The target was an ASCH domain-containing protein from Actinomycetes.

Target sequence: MWPRIGALRTLALGTPGELRATLNTLVLAGVKTATAGRLAEYAEEGEELEQVGERLVLVDDNDALAGVVEITGVEVVRFGDVPWEFARAEGEGDRSIEEWRAGHSAYWARLGTPVDDDTPIVCLRLRLVSGGEGGVASGDLGT

Starting minibinder sequence: MIRLFDPEEMVRMSLEEFARRIQEAARENGGSFSAEELENGTLREALKRAYRAMKREAAEALQ

Computed backbone of the complex, before any changes:
């Protein structure tokens, strides 16, 4: 199961280190408004899909709060059917859906969880609610 | 790999120019931040970290 901070599930982007820090920054800056994951990971972790309106705690490498996001869309699609507008919303600099697919295929292969065109992908849309602790209401984090 | 900008462009980019370009990219995706958020908040430190990482990666790509 993924960690919780208070009542909220956490969102850990990419792999630890500079990639996670950079992806978190893109969310905080409003550039990254989408993220993709393998549906199989949800079953492996014993997690249900996120729901529209659900808030997640964006975390750094220490599982500390980096920000709070709200889910604004949830779709499961075949990897080969992920649309370009979703890939653009990820804000990661891909110039085409082909670049997005190549980059994500390589990423998941490096993790030992390769995908093909038929692999179900969870496409999340999200928006920043607050950056850092200054923007979080005290009750939302179970303090 | 995150490649928002061409490597030749990125290695010459100042932090201020980087922040402006990031703000433009955010608007294209429905996000935004103010100049005051940039100057006086956690966002500035996050942007500085991303800037250094992207500049390093751009320099490596040009080797």

All structures and outcomes described here come from computational predictions, not from measurements of affinity.

The first variant combined F33Y, L47W and R56F, and was predicted to be very damaging relative to the starting design, which served as the baseline. Binder Phe33 and Leu47 had rested against target Ala29 and Thr25, respectively, while binder Arg56 formed a salt bridge with target Glu18. The variant could not be placed reliably on the target. Added bulk or the lost charge may have been responsible.

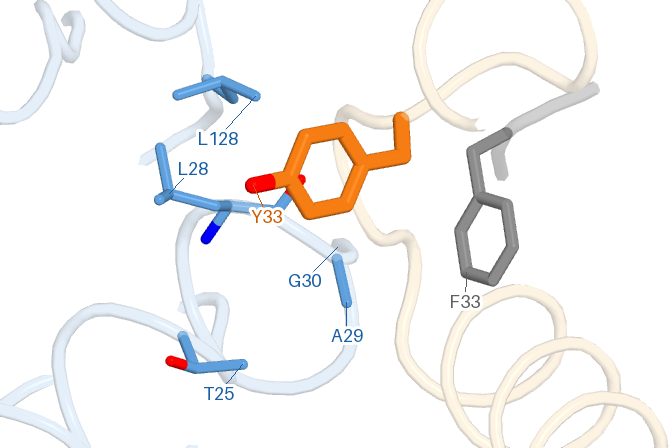
F33Y is overlaid on the earlier pose near target Leu28 and Ala29, with the old side chain gray, the new one orange and target residues blue. Throughout, dashed lines are the polar contacts of just the one model drawn; some don't hold up in repeat predictions, and the text doesn't count them.

Together, D6E, N29F and A46K were expected to reduce affinity sharply. In the baseline, binder Asp6 paired with target Arg95, binder Asn29 hydrogen-bonded to the backbone of target Val31 and Arg88, and the backbone of binder Ala46 bonded to target Thr25. With all these sites altered and no dependable model of the complex, no single change could be blamed.

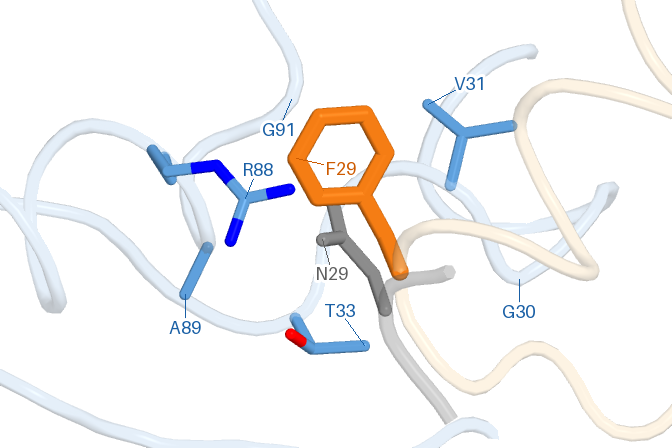
N29F is shown beside target Val31, Thr33 and Arg88.

L4N alone made the design far less likely to bind, by the model. Leu4, in the binder's N-terminal loop, had lain against target Glu92. The variant's binding position was uncertain, but the polar asparagine plausibly could not replace leucine's nonpolar packing.

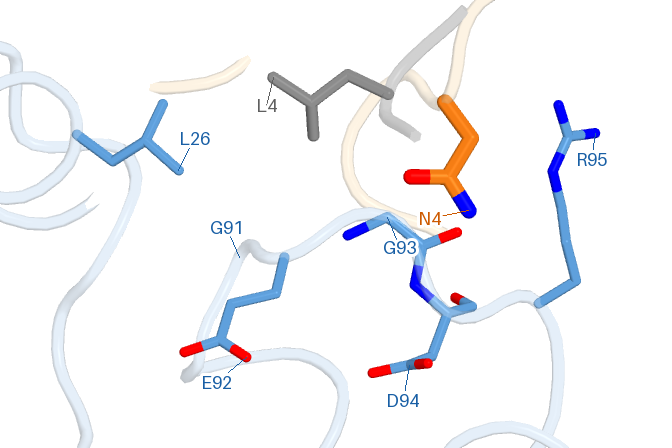
L4N is overlaid on the earlier pose near target Leu26 and Glu92.

A variant with I22V, A26Y and N29Q, all in binder helix 2, was predicted to be very harmful. Binder Ile22 had only grazed target Ala29 and Val31, whereas binder Ala26 sat against target Gly30 and Val31. A tyrosine might not fit in that space, although no convincing complex emerged and the changes were not separated.

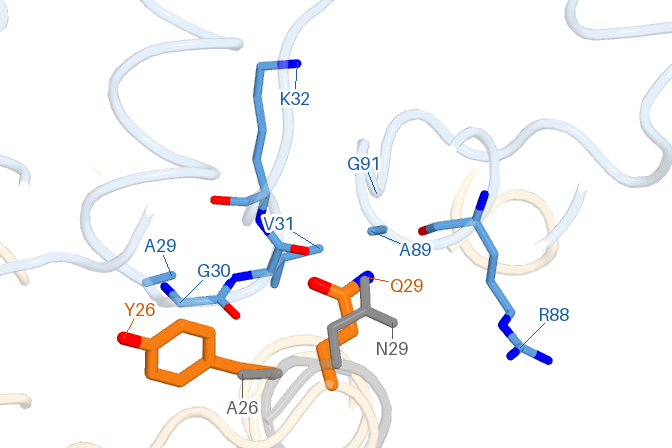
N29Q and A26Y are overlaid on the earlier pose near target Gly30, Val31 and Arg88.

Combining L4E, A26P and N29S was expected to reduce affinity greatly. No reliable arrangement was found, and each change was a possible cause. Glutamate would bring a like charge toward target Glu92, proline could distort binder helix 2, and serine might be too short to reach the target backbone.

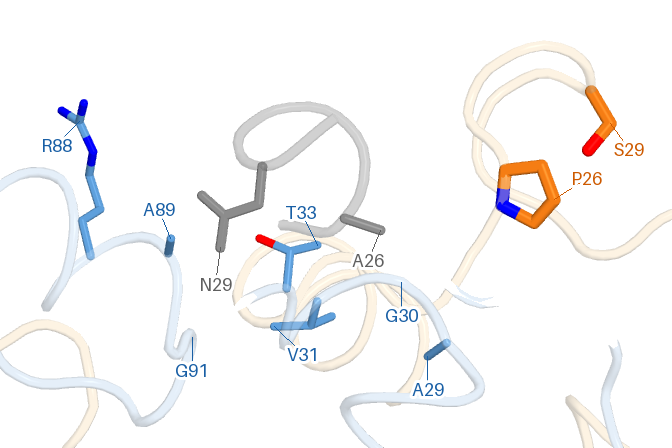
N29S and A26P are overlaid on the earlier pose beside target Gly30, Val31 and Arg88.

On its own, N29Q was expected to enhance affinity. Binder Gln29 kept the hydrogen bonds to the backbone of target Val31 and Arg88 and added packing against Val31, which binder Ala26 ceased to contact. The extra methylene seemed to supply nonpolar contact while preserving the amide. This suggested that I22V, A26Y or the combination had caused the earlier loss. N29Q was carried into the baseline.

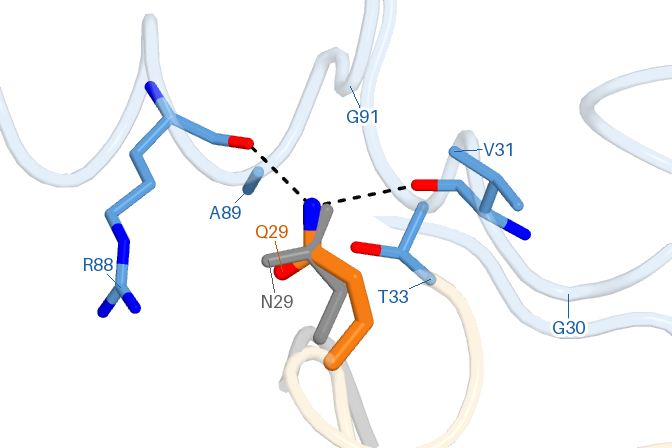
N29Q is shown with target Val31 and Arg88.

F5M was predicted to be highly damaging. Binder Phe5 had made no consistent contact with the target, so contacts did not explain why the variant lacked a well-defined bound position. The ring may have helped organize the binder's N-terminal loop.

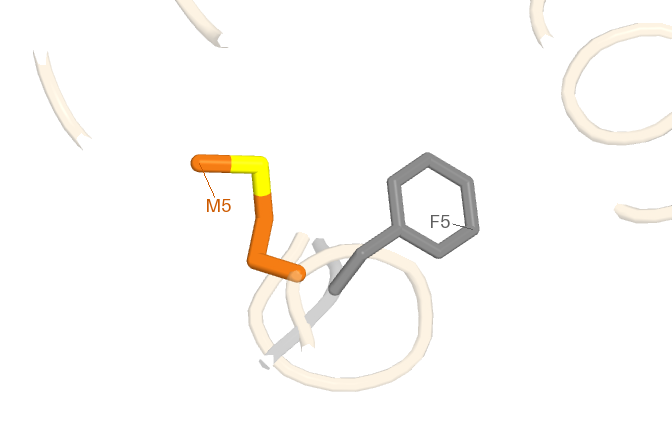
F5M is overlaid on the earlier pose, with no target residue close enough to draw.

With I22L, the design was less likely to bind, by the model. Binder Leu22 packed against target Val31, which isoleucine had only brushed, but binder Leu47 lost its contact with target Thr25. The different branching may have disturbed how the binder's helices sat together.

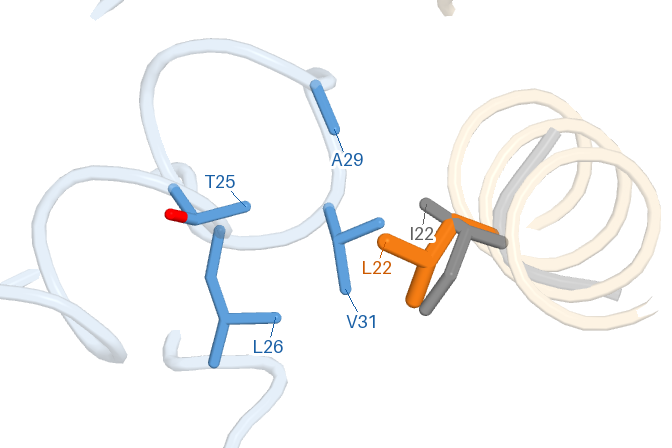
I22L is shown near target Thr25, Ala29 and Val31.

N40P, in binder helix 3, was predicted to be harmful. Neither residue engaged the target steadily, yet the binder shifted its position. Proline restricts the backbone and lacks an amide hydrogen, so it may have acted through the binder's shape.

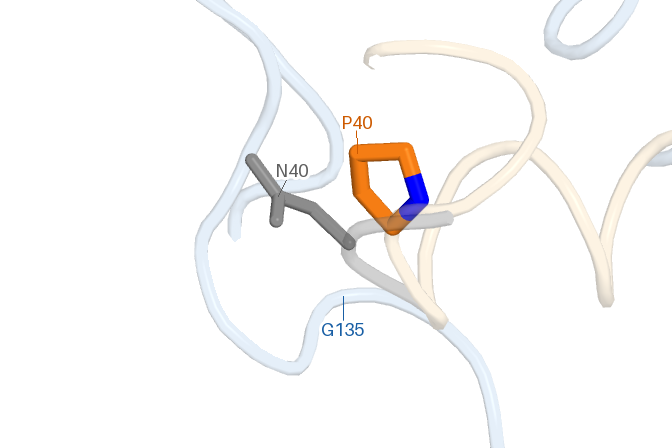
N40P is shown near target Gly135.

Q29L was expected to reduce affinity substantially. Binder Leu29 lay against target Val31 and Arg88, but its side chain could not hydrogen-bond to their backbone. Binder Ala26 replaced Ala25 against target Val31, and binder Arg3 regained a backbone hydrogen bond with target Glu92 that had been present at the start. These gains apparently did not make up for the missing amide.

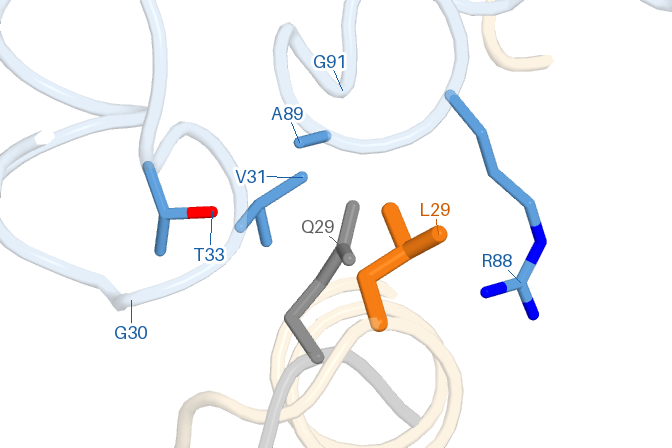
Q29L is shown with target Val31 and Arg88.

The changes I2R, R3H and A26M were together predicted to be severely damaging. Binder Ile2 had nestled against target Leu19, Thr22, Leu23 and Glu92. Binder Arg3 lightly touched target Glu92 and Gly93, and binder Ala26 met target Gly30. Arginine probably suited the leucine-rich patch poorly, but the complex was too uncertain to assign a cause.

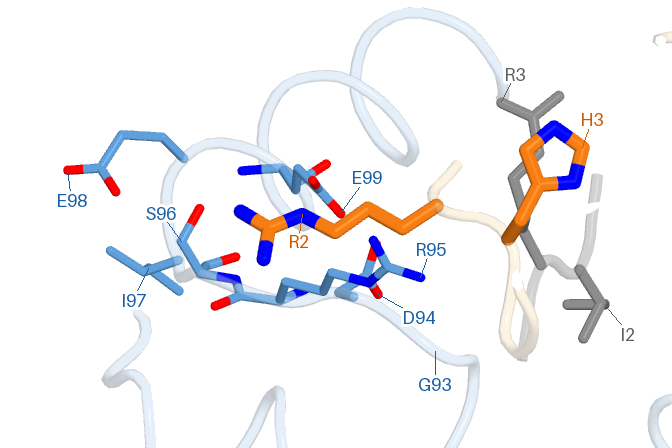
I2R and R3H are overlaid on the earlier pose near target Gly93, Asp94 and Arg95.

T42S was predicted to be harmless, with no clear gain, and was not retained. At this binder loop position, both residues only skimmed target Gly131, suggesting that threonine's methyl group contributed little.

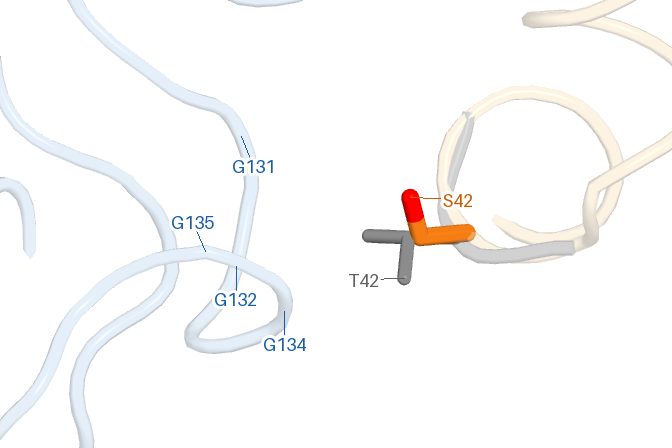
T42S is shown near target Gly131 and Gly132.

By the model, Q29H left the design much less likely to bind. Binder His29 contacted target Val31 and Arg88 and kept the hydrogen bond to the Arg88 backbone, but lost the one to Val31. Elsewhere, binder Ile2 and Leu4 reached target Leu26, and binder Arg3 bonded to the backbone of target Glu92. The rigid ring seemed unable to bridge the two backbone sites as an amide did.

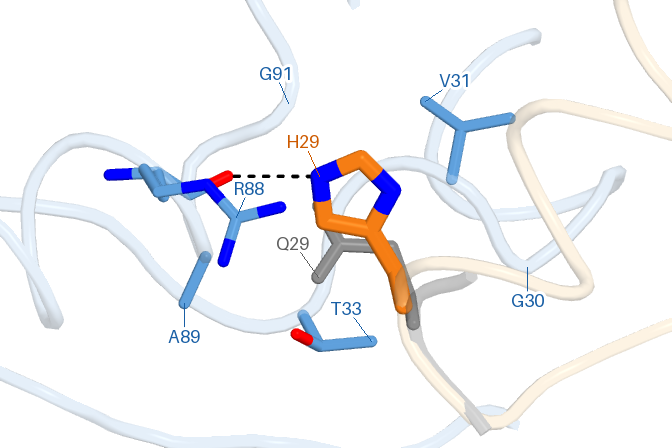
Q29H is shown with target Val31 and Arg88.

L4Q was predicted to be very harmful. Binder Leu4 had packed against target Glu92, and the glutamine variant yielded no trustworthy complex. Since the shorter asparagine had fared similarly, polarity appeared a likelier problem than length.

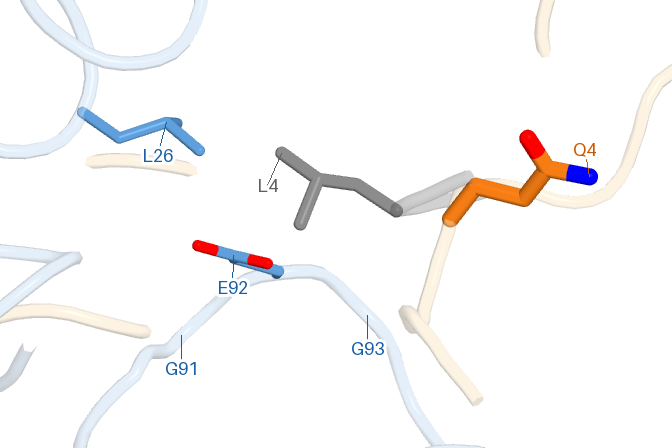
L4Q is overlaid on the earlier pose near target Leu26 and Glu92.

A variant carrying F33I, A46G and A53F was predicted to be advantageous. Binder Ile33 maintained the contact with target Ala29, while binder Gly46 kept its backbone hydrogen bond to target Thr25 but gave up the packing there. In binder helix 4, Phe53 covered target Glu18, Leu19 and Thr22, where alanine had reached only Glu18.

Further away, binder Ile2 and Leu4 gained contact with target Leu26, and binder Arg3 formed its backbone bond with target Glu92. Binder Glu57 also no longer lay near the like charge of target Glu18. The broader reach of phenylalanine was a plausible contributor, but no change was tested alone. All three entered the baseline.

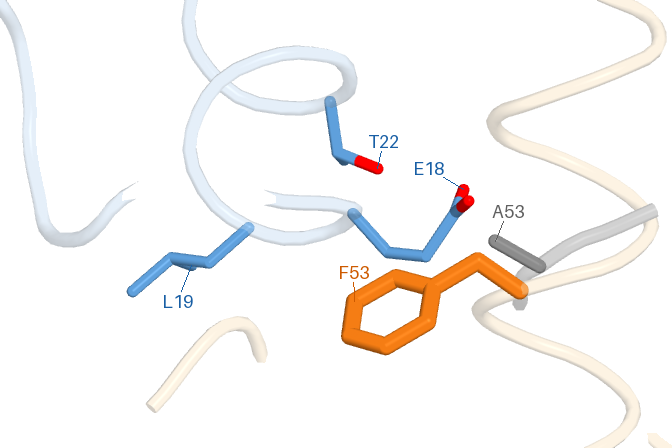
A53F is shown with target Glu18, Leu19 and Thr22.

L43W, in binder helix 4, was expected to reduce affinity markedly. Like leucine, tryptophan contacted target Leu28 and Ala29. However, binder Asp6 lost its salt bridge with target Arg95, and binder Leu47 came away from target Thr25. The large indole may have altered the binder's seating enough to disturb distant contacts.

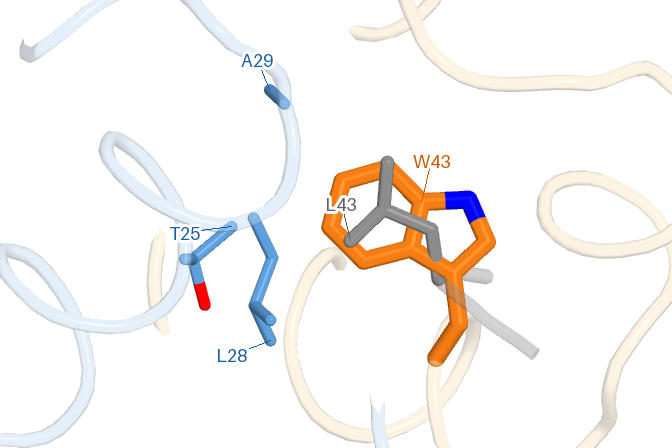
L43W is shown beside target Thr25, Leu28 and Ala29.

E60A was predicted to be tolerated, leaving the outcome about the same, and the baseline was kept. Neither side chain made lasting contact with the target from this site near the end of binder helix 4, so the charge appeared dispensable.

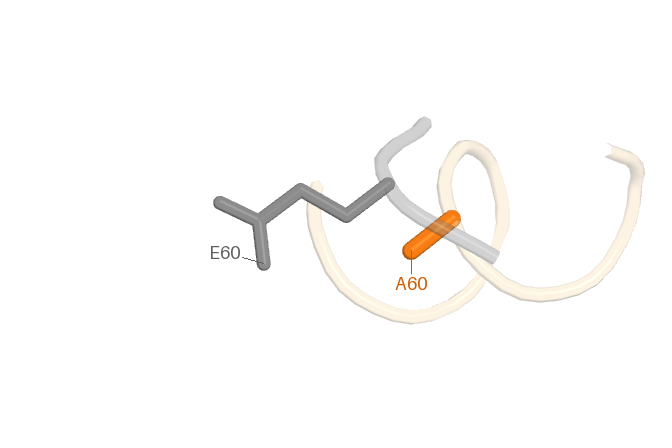
E60A is shown with no target residue close enough to draw.

L43I was predicted to be helpful and was retained. Binder Ile43 stayed against target Leu28 and Ala29 and also reached target Thr25. Branching close to the backbone may have fitted this helical surface better than either leucine or the bulky tryptophan. Binder Phe53 lost contact with target Leu19, and binder Leu47 with target Thr25. The latter loss had also accompanied I22L and L43W, so it was unlikely to explain those outcomes by itself.

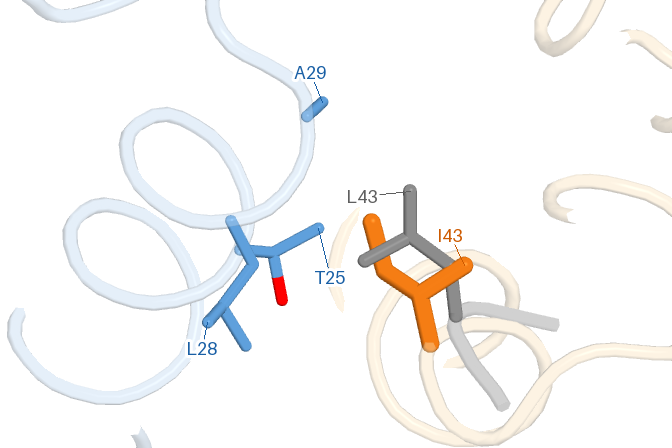
L43I is shown beside target Thr25, Leu28 and Ala29.

The best design carried N29Q, F33I, L43I, A46G and A53F. By the model, it was far more likely to bind than the starting design, and its interface was predicted with confidence.

Final sequence: MIRLFDPEEMVRMSLEEFARRIQEAAREQGGSISAEELENGTIREGLKRAYRFMKREAAEALQ

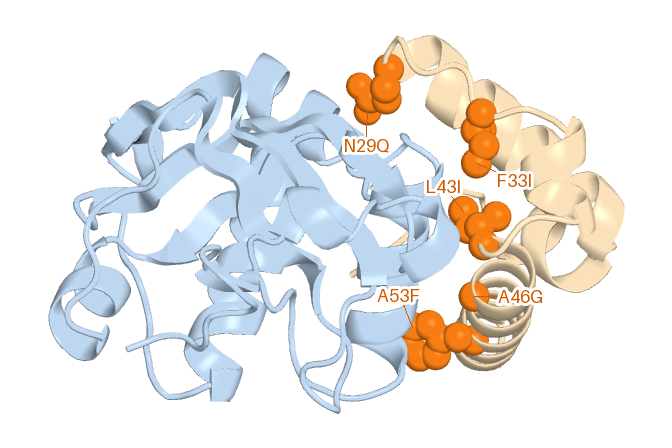
The whole final complex is shown with the target pale blue, the binder pale orange and the side chains that differ from the start as orange spheres.

Overall, the predictions favored an amide at binder position 29, preferably glutamine, that could hydrogen-bond to the backbone of both target Val31 and Arg88. In the binder's N-terminal loop, they favored nonpolar Leu4 against target Leu26 and Glu92. That loop also placed binder Ile2 on target Leu19, Thr22, Leu23 and Leu26, bonded the backbone of binder Arg3 to target Glu92, and paired binder Asp6 with target Arg95, although these positions were never changed singly.

Along the target helix, the predictions favored compact, branched Ile43 on the binder against target Thr25, Leu28 and Ala29. Binder Ile33, Gly46 and Phe53 were supported as a set, offering an aliphatic group to target Ala29, a backbone hydrogen bond to target Thr25, and an aromatic ring to target Glu18 and Thr22. The binder changes they disfavored were polar residues at position 4, leucine or histidine at 29, tryptophan at 43 and leucine at 22. They also argued against methionine at 5 and proline at 40, even though neither position had been in steady contact with the target.